Side-chain substitutions in a minibinder against a PAS domain-containing protein

The target was a PAS domain-containing protein from Pseudomonadota. All structures and binding outcomes here came from computational prediction, not measurement.

Target sequence: MSTASQPRGLLTHLRLRRRDAHLEGRLAAIERSQAVIEFDLDGTILDANANFLDAFGCRLEDVRGRHHRMFVDADEAAGEGYREFWRALGRGEFLSGQFRRLRPDGREVWLQATYNPLFDDAGRPVRVVKFASDITAQKQRDLDTGGQIAAIEQAMAVI

Starting design: MSKKEKRKQQVEALLQQEKIQEELAELYLENPDDEELKKFPVQMMEYYEKLINDENVSEEDKKILRKRKEKAKKIYKQVFKEDN

Folding the sequences together gives this model.
Amino acid sequence: MSTASQPRGLLTHLRLRRRDAHLEGRLAAIERSQAVIEFDLDGTILDANANFLDAFGCRLEDVRGRHHRMFVDADEAAGEGYREFWRALGRGEFLSGQFRRLRPDGREVWLQATYNPLFDDAGRPVRVVKFASDITAQKQRDLDTGGQIAAIEQAMAVI
Amino acid sequence: MSKKEKRKQQVEALLQQEKIQEELAELYLENPDDEELKKFPVQMMEYYEKLINDENVSEEDKKILRKRKEKAKKIYKQVFKEDN
């Protein structure tokens, strides 16, 4: 009953539509340019593409069934803002922003992302798909440029 | 982080993904029976409107969002007119 009436996740839709030659190039561009991950409404990870897994240095079997909070700083994950974030998505609200996340090894990943609720035939939200770009290198350059400018100004008297 | 800086990050993320959003909207037009794909243009127009009405979004960004909303609306109207 429940599995037969559930809509397919977006990643499943994209993979099925890859067989249509007209759509193949367009869908491949999405998969190449975006980290994609899908959740249920409580934040449980249902699926993720290679770009997401590569950005976080993990395998799908290690993250599927775990909660999105595994990638979130513990203080943020414990906060009311984080609980409201998932409640808003559960109401069907679209969210976007730049998000600091943590790889399983503790290293920082910055994502520029949208969270998109998906709806069943009755119009109720049932899943969330996240489209993300890894902007960690840009954030590192921004931080490094600020530090390099200060260090260069201090070091100018040495040389 | 200030509310204005948060809204700017939200707008920047949204605008950076315009190509993805356009591709999904066009897939919707080519696949009218797919209910999940039909919902993307509607969700996007609603989110544009939410940000356009937010006091912490700059007027410069609101102007861009209004143009994007109108573009999405025209794509959606093509579907409505064909259904009518």

The 84-residue binder lay against the target with its first two helices. Helix 1 ran from the target's strand residues S96 and Q98, past T114 and F131, to its helical residues I30 and R26. Helix 2 set F40 against target L118 and F131, and Y47 against target F94 and S96.

Each design was compared with the parent sequence, the best found up to that point. Residues belong to the binder unless marked as the target's.

1. I20L+E35A had a positive predicted binding outlook, and became the parent sequence. In helix 1, leucine kept isoleucine's contacts with target I30, Q34 and F131, offering a different shape to a largely hydrophobic patch. Position 35, in helix 2, only grazed the target, but alanine removed a negative charge near target D121. Either substitution could have helped.

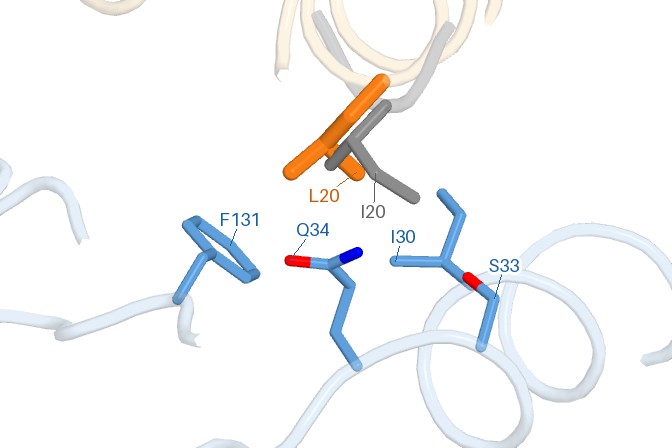
I20L beside target I30, Q34 and F131, with the old side chain gray, the new one orange and target residues blue. Throughout, dashed lines are the polar contacts of just the one model drawn; the text follows the consensus of the predictions, so the two can differ.

2. The predicted effect of L14M+Q16A on binding was a large improvement, and both helix 1 substitutions were carried forward. Flexible methionine kept leucine's contact with target F94 and also reached target S96. Alanine gave up hydrogen bonds to target Q112 and S133, which were apparently dispensable. Better packing or alanine's preference for helices may have contributed.

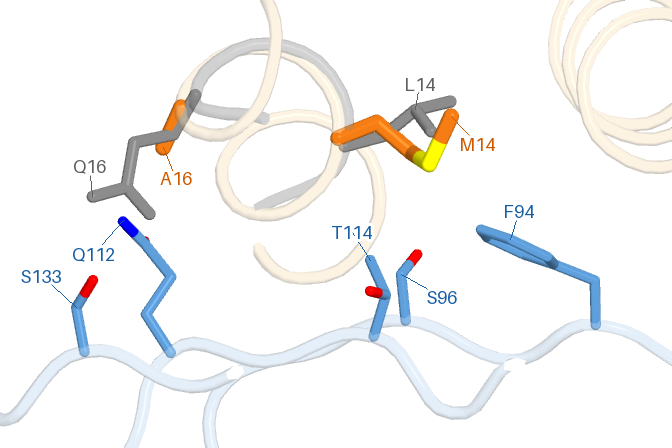
L14M+Q16A with target F94, S96, Q112 and S133.

3. Q21Y+E23L was predicted to disfavor complex formation and was not kept. Tyrosine gave the previously unengaged position 21 a hydrogen bond to target N116. Leucine still touched target I30 but lost glutamate's contact with target R26, whose positive charge suits an acidic neighbor. Elsewhere, F40 gained packing while M44 and Y47 lost some.

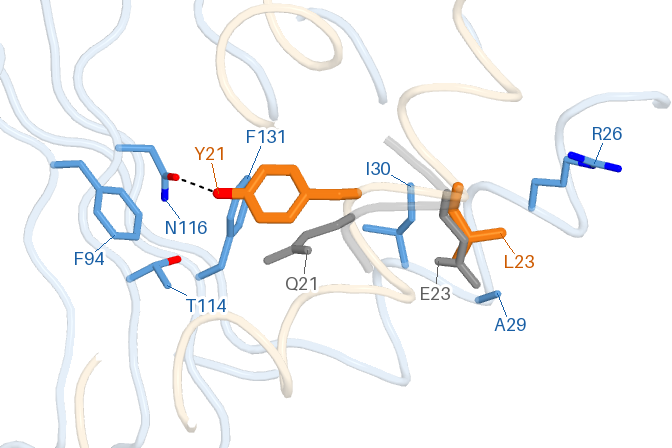
Q21Y+E23L with target R26, I30 and N116.

4. A13K+K39R was judged strongly unfavorable for predicted binding, so the parent sequence stood. The variant could not be placed reliably on the target. A13 had sat close against target S96 and G97, where a long, charged lysine might not fit. Arginine preserved the charge of K39, which had rested on target F119, but its contribution could not be separated.

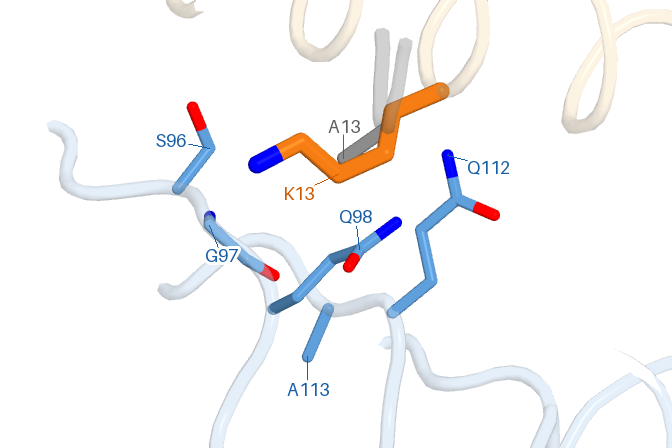
A13K with target S96, G97 and Q98.

5. The M14D+Y47R variant was predicted to bind far less strongly and was discarded. Its position on the target was uncertain. M14 and Y47 had both packed against target F94 and S96, and Y47 had also hydrogen-bonded to that serine's side chain and backbone. Charged replacements plausibly suited this aromatic neighborhood poorly.

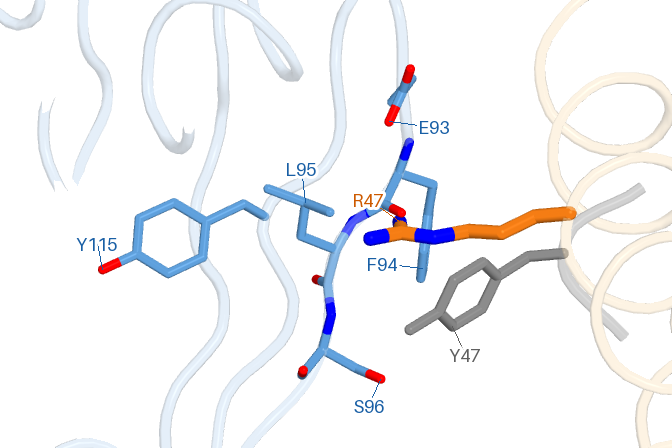
Y47R, laid onto the earlier design's pose, with target F94, L95 and S96.

6. E23L+Y47F had a strongly negative predicted outlook and was rejected. No dependable binding arrangement emerged. Phenylalanine kept the ring but lacked the hydroxyl for hydrogen bonding to target S96, while leucine again removed the acid beside target R26. The drop exceeded that in design 3, hinting that the hydroxyl mattered, although that design also carried Q21Y.

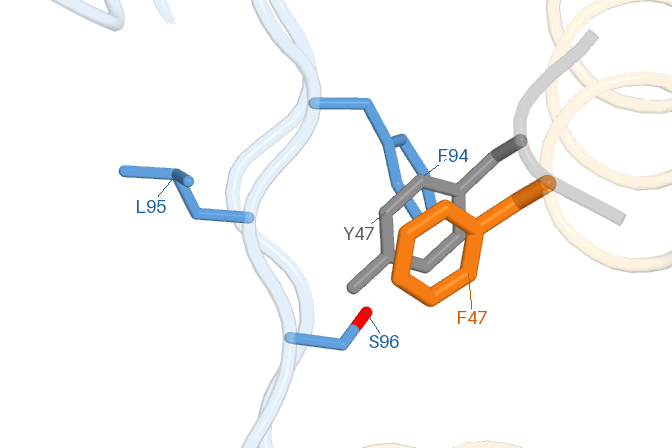
Y47F with target F94, L95 and S96.

7. The predicted effect of Q10F+E12D+L27F was a large reduction in binding, leaving the parent sequence in place. The complex was too uncertain to interpret. Q10 had lain against target S96, E12 had hydrogen-bonded to target Q98, and L27 had touched target L23 and L27. Bulky rings could have crowded either end of helix 1, and aspartate might have fallen short.

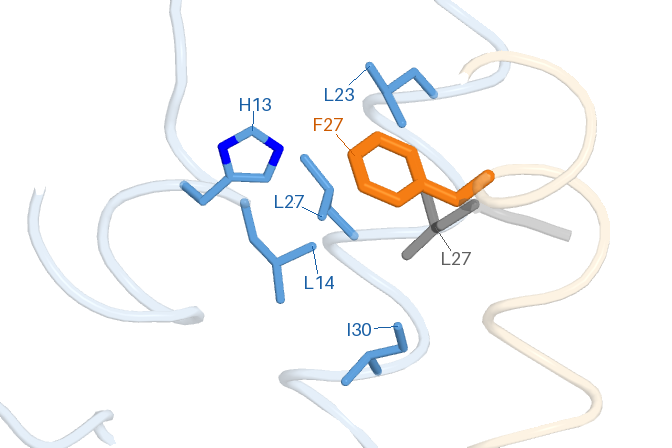
L27F, laid onto the earlier design's pose, with target L23, L27 and I30.

8. E26D+E30D was predicted to strongly disfavor complex formation and was dropped. The binder found no well-defined placement. E26 had formed a salt bridge with target R26, and E30 a hydrogen bond with target H22. Aspartate retains the charge but is shorter and less suited to helices, so reach or helix stability may have suffered.

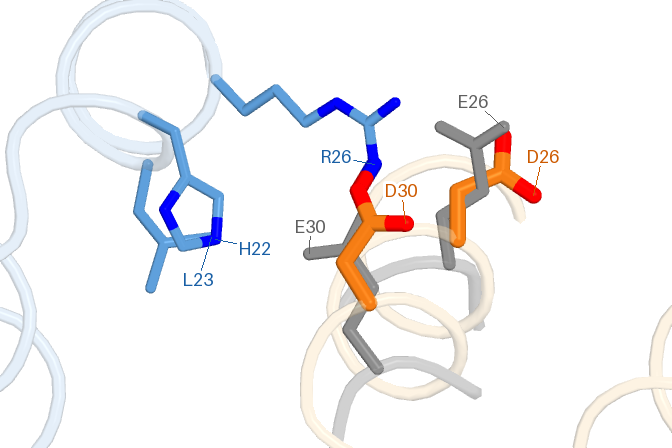
E26D+E30D with target H22, L23 and R26.

9. A13T+L37Y was judged about neutral for predicted binding, and the parent sequence was retained. Threonine kept alanine's contacts, added target Q112 and A113, and hydrogen-bonded to the backbone of target G97. In helix 2, tyrosine extended leucine's packing from target L10 to H13. The extra contacts brought no clear benefit.

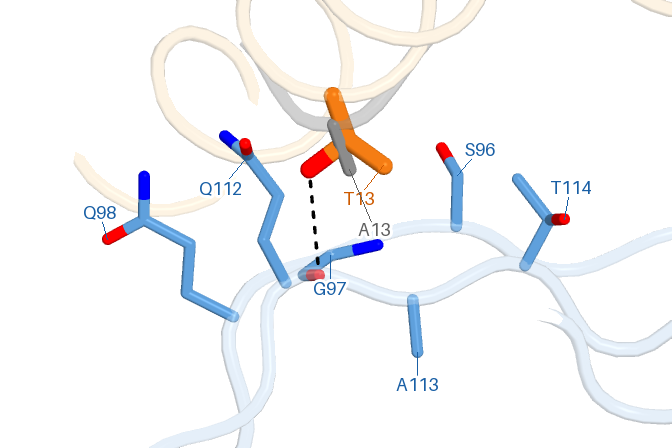
A13T with target S96, G97, Q112 and A113.

10. The Q10G+Q43V variant was expected to bind far less strongly and was set aside. Its docking was unresolved. Glycine removed the side chain lying against target S96 and may have loosened helix 1. Valine could not reproduce Q43's hydrogen bond from helix 2 to the backbone of target P117.

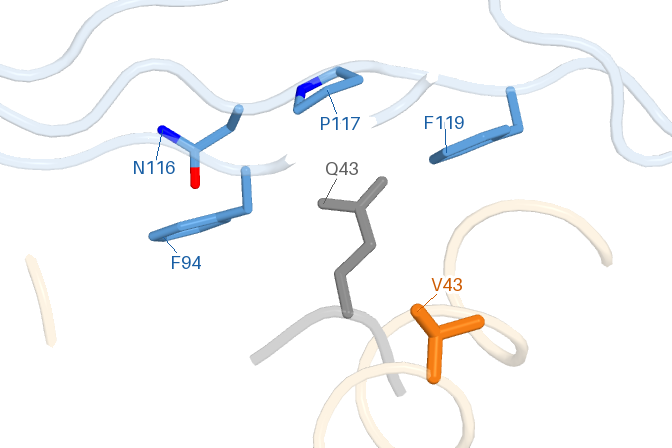
Q43V, laid onto the earlier design's pose, with target P117 and F119.

11. L20F+L37F had a strongly negative predicted outlook and was not adopted. F20 touched the same target residues as leucine, I30, Q34 and F131, while F37 added target H13 to its contact with target L10. These contacts did not explain the decline. Because design 9 had tolerated a ring at 37, crowding at 20 was a reasonable but unproven suspicion.

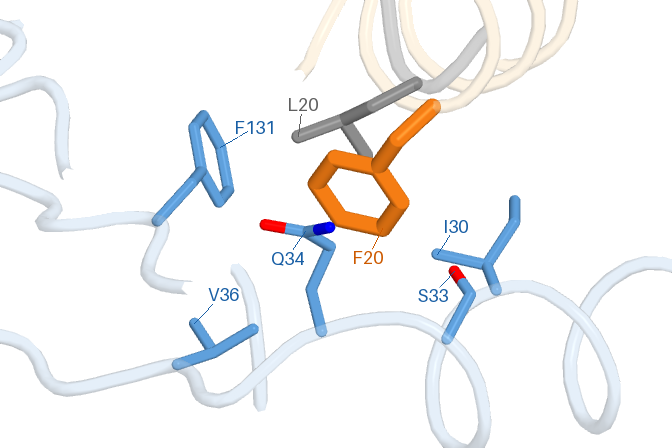
L20F with target I30, Q34 and F131.

12. The predicted effect of E23Q+L27W was a large reduction in binding, and neither substitution was kept. No trustworthy complex was obtained. Glutamine removed the charge next to target R26, and tryptophan put a much larger side chain where leucine had met target L23 and L27. As in design 7, an aromatic at 27 may have been too bulky.

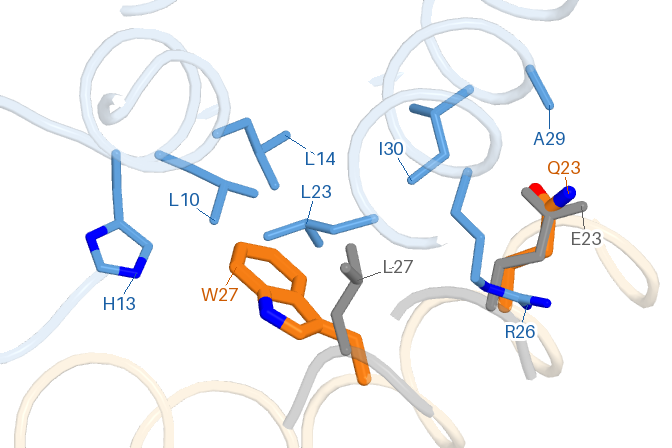
E23Q+L27W, laid onto the earlier design's pose, with target L23, R26 and I30.

13. Q17V+E22R was predicted to strongly disfavor complex formation, so the parent sequence stayed. The binding geometry was uncertain. Q17 had hydrogen-bonded to target T114 and the backbone of target F131, which valine's side chain cannot do. E22 had no persistent target contact, making Q17V the likelier cause, though the charge reversal could also have mattered.

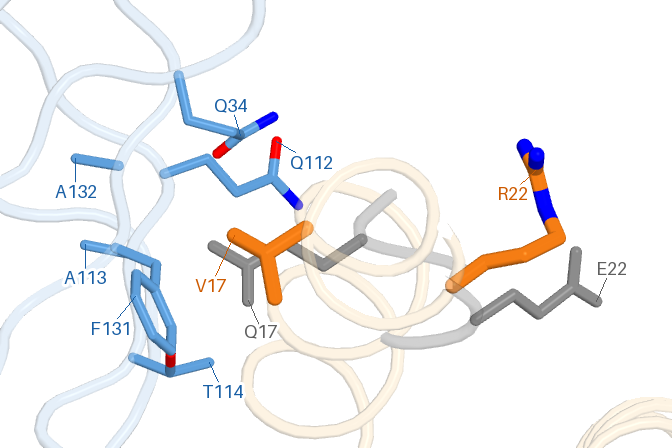
Q17V+E22R with target Q34, T114 and F131.

14. E12V+K39L was judged strongly unfavorable for predicted binding and was discarded. The variant had no convincing placement. Valine removed the group that had hydrogen-bonded to target Q98. Leucine replaced the lysine lying against target F119, taking a positive charge away from an acidic stretch of the target.

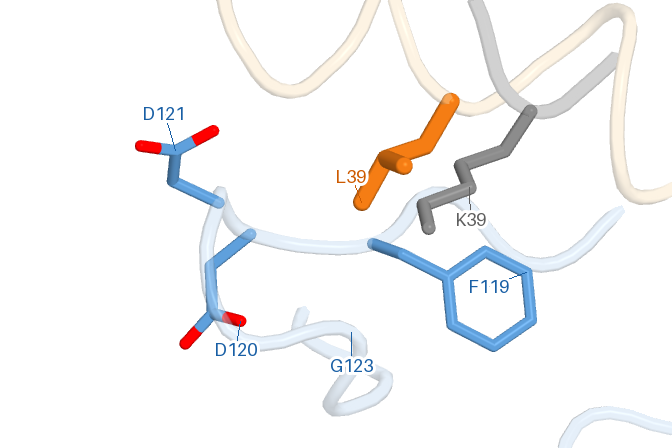
K39L with target F119, D120 and D121.

15. The E36K+Q43T variant was predicted to bind less strongly and was not retained. In helix 2, E36 had formed a salt bridge with target R127, whereas lysine, sharing arginine's charge, found no lasting partner. Threonine packed against target F94 and F119 but lost the hydrogen bond to the backbone of target P117, perhaps through insufficient reach.

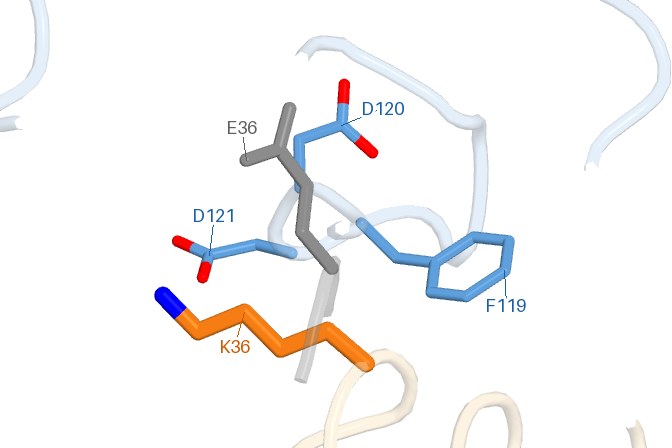
E36K, with the old binder laid onto the new pose, near target F119, D120 and D121.

16. Q21Y+E36L+M44Q had a positive predicted outlook, and became the parent sequence. Y21 packed against target F94 and F131 and hydrogen-bonded to target T114 and N116, using both ring and hydroxyl. L36 traded the salt bridge for packing against target L10, H13 and L118, while Q44 lost methionine's contact with target F94. The new packing plausibly outweighed the losses. Q21Y had also appeared in design 3, suggesting that its value depended on the accompanying substitutions.

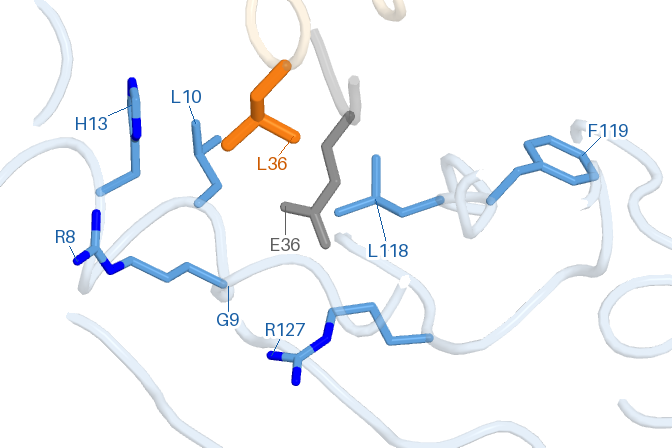
E36L with target L10, H13, L118 and R127.

17. The predicted effect of Q9Y+E12T+M14L was a reduction in binding, so the parent sequence was unchanged. Y9 still met target Q98 and L14 still met target F94, but the shorter T12 lost glutamate's hydrogen bond to target Q98. Y21 and Q43 also lost contact with target F94, and Y47 lost packing against target S96, suggesting a subtle shift.

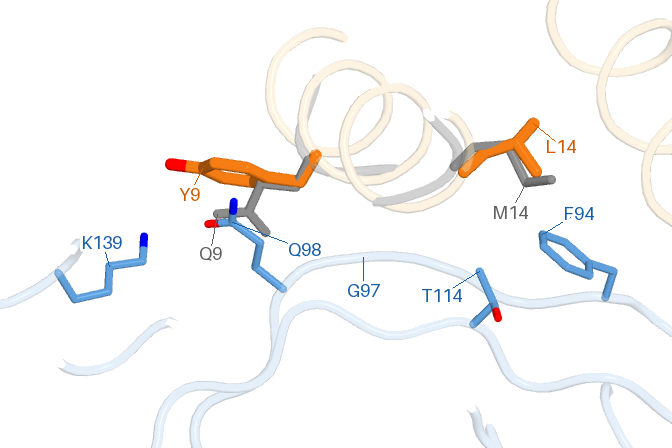
Q9Y+M14L with target F94 and Q98.

18. Q17A+Y47R was predicted to strongly disfavor complex formation and was rejected. Alanine lost glutamine's hydrogen bonds to target Q34, T114 and the F131 backbone. Arginine still touched target F94 and bonded to target N116, but gave up tyrosine's hold on target S96. Q10 also lost its backbone hydrogen bond to that serine. The new interactions apparently could not compensate.

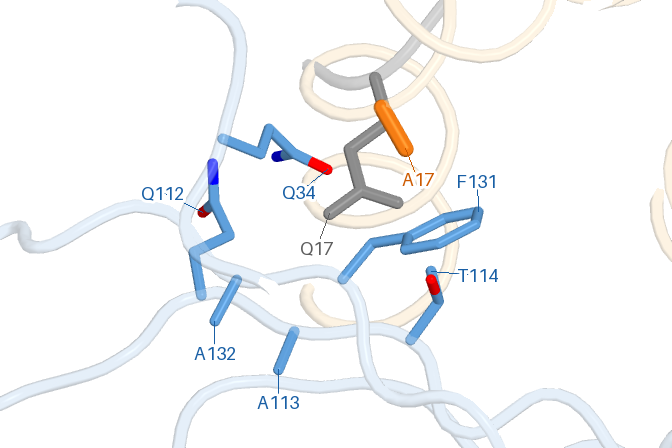
Q17A with target Q34, T114 and F131.

Design 16 was the best overall, combining L14M+Q16A+I20L+Q21Y+E35A+E36L+M44Q. Its interface was confidently modelled, and its predicted binding was far better than the starting design's.

Final sequence: MSKKEKRKQQVEAMLAQEKLYEELAELYLENPDDALLKKFPVQQMEYYEKLINDENVSEEDKKILRKRKEKAKKIYKQVFKEDN

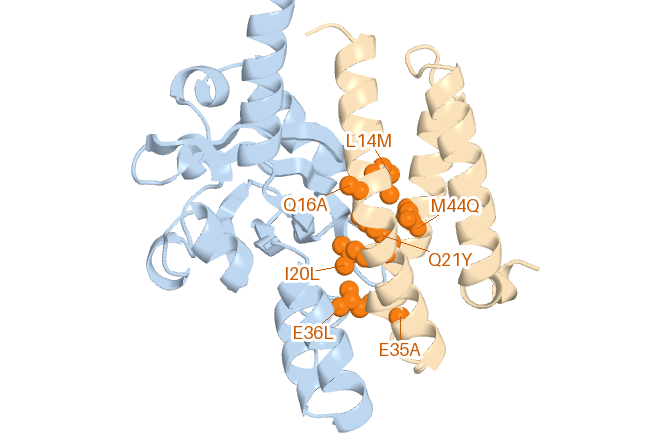
The final complex, with the target pale blue, the binder pale orange and side chains that differ from the start as orange spheres.

Since substitutions always came in groups, preferences at single positions remained inferences. The predictions favored hydrophobic packing across the target's strands and neighboring helices: M14 and Y21 against target F94, L20 and L24 against target F131, and L36 and the never-varied F40 against target L10 and L118. They also favored polar groups with enough reach: E12 to target Q98, Q17 to target T114 and the F131 backbone, Q43 to the target P117 backbone, and the Y47 hydroxyl to target S96. Glutamates at 23, 26 and 30 suited the surroundings of target R26, and small residues suited 13 and 16.

The predictions argued against designs with aromatic bulk at 20 or 27, new charges at 13, 14 or 47, shortened or neutralized acids near target R26, or replacements for Q10, Q17 or K39. They favored side chains matched in size and chemistry to their target neighbors over simply adding contacts.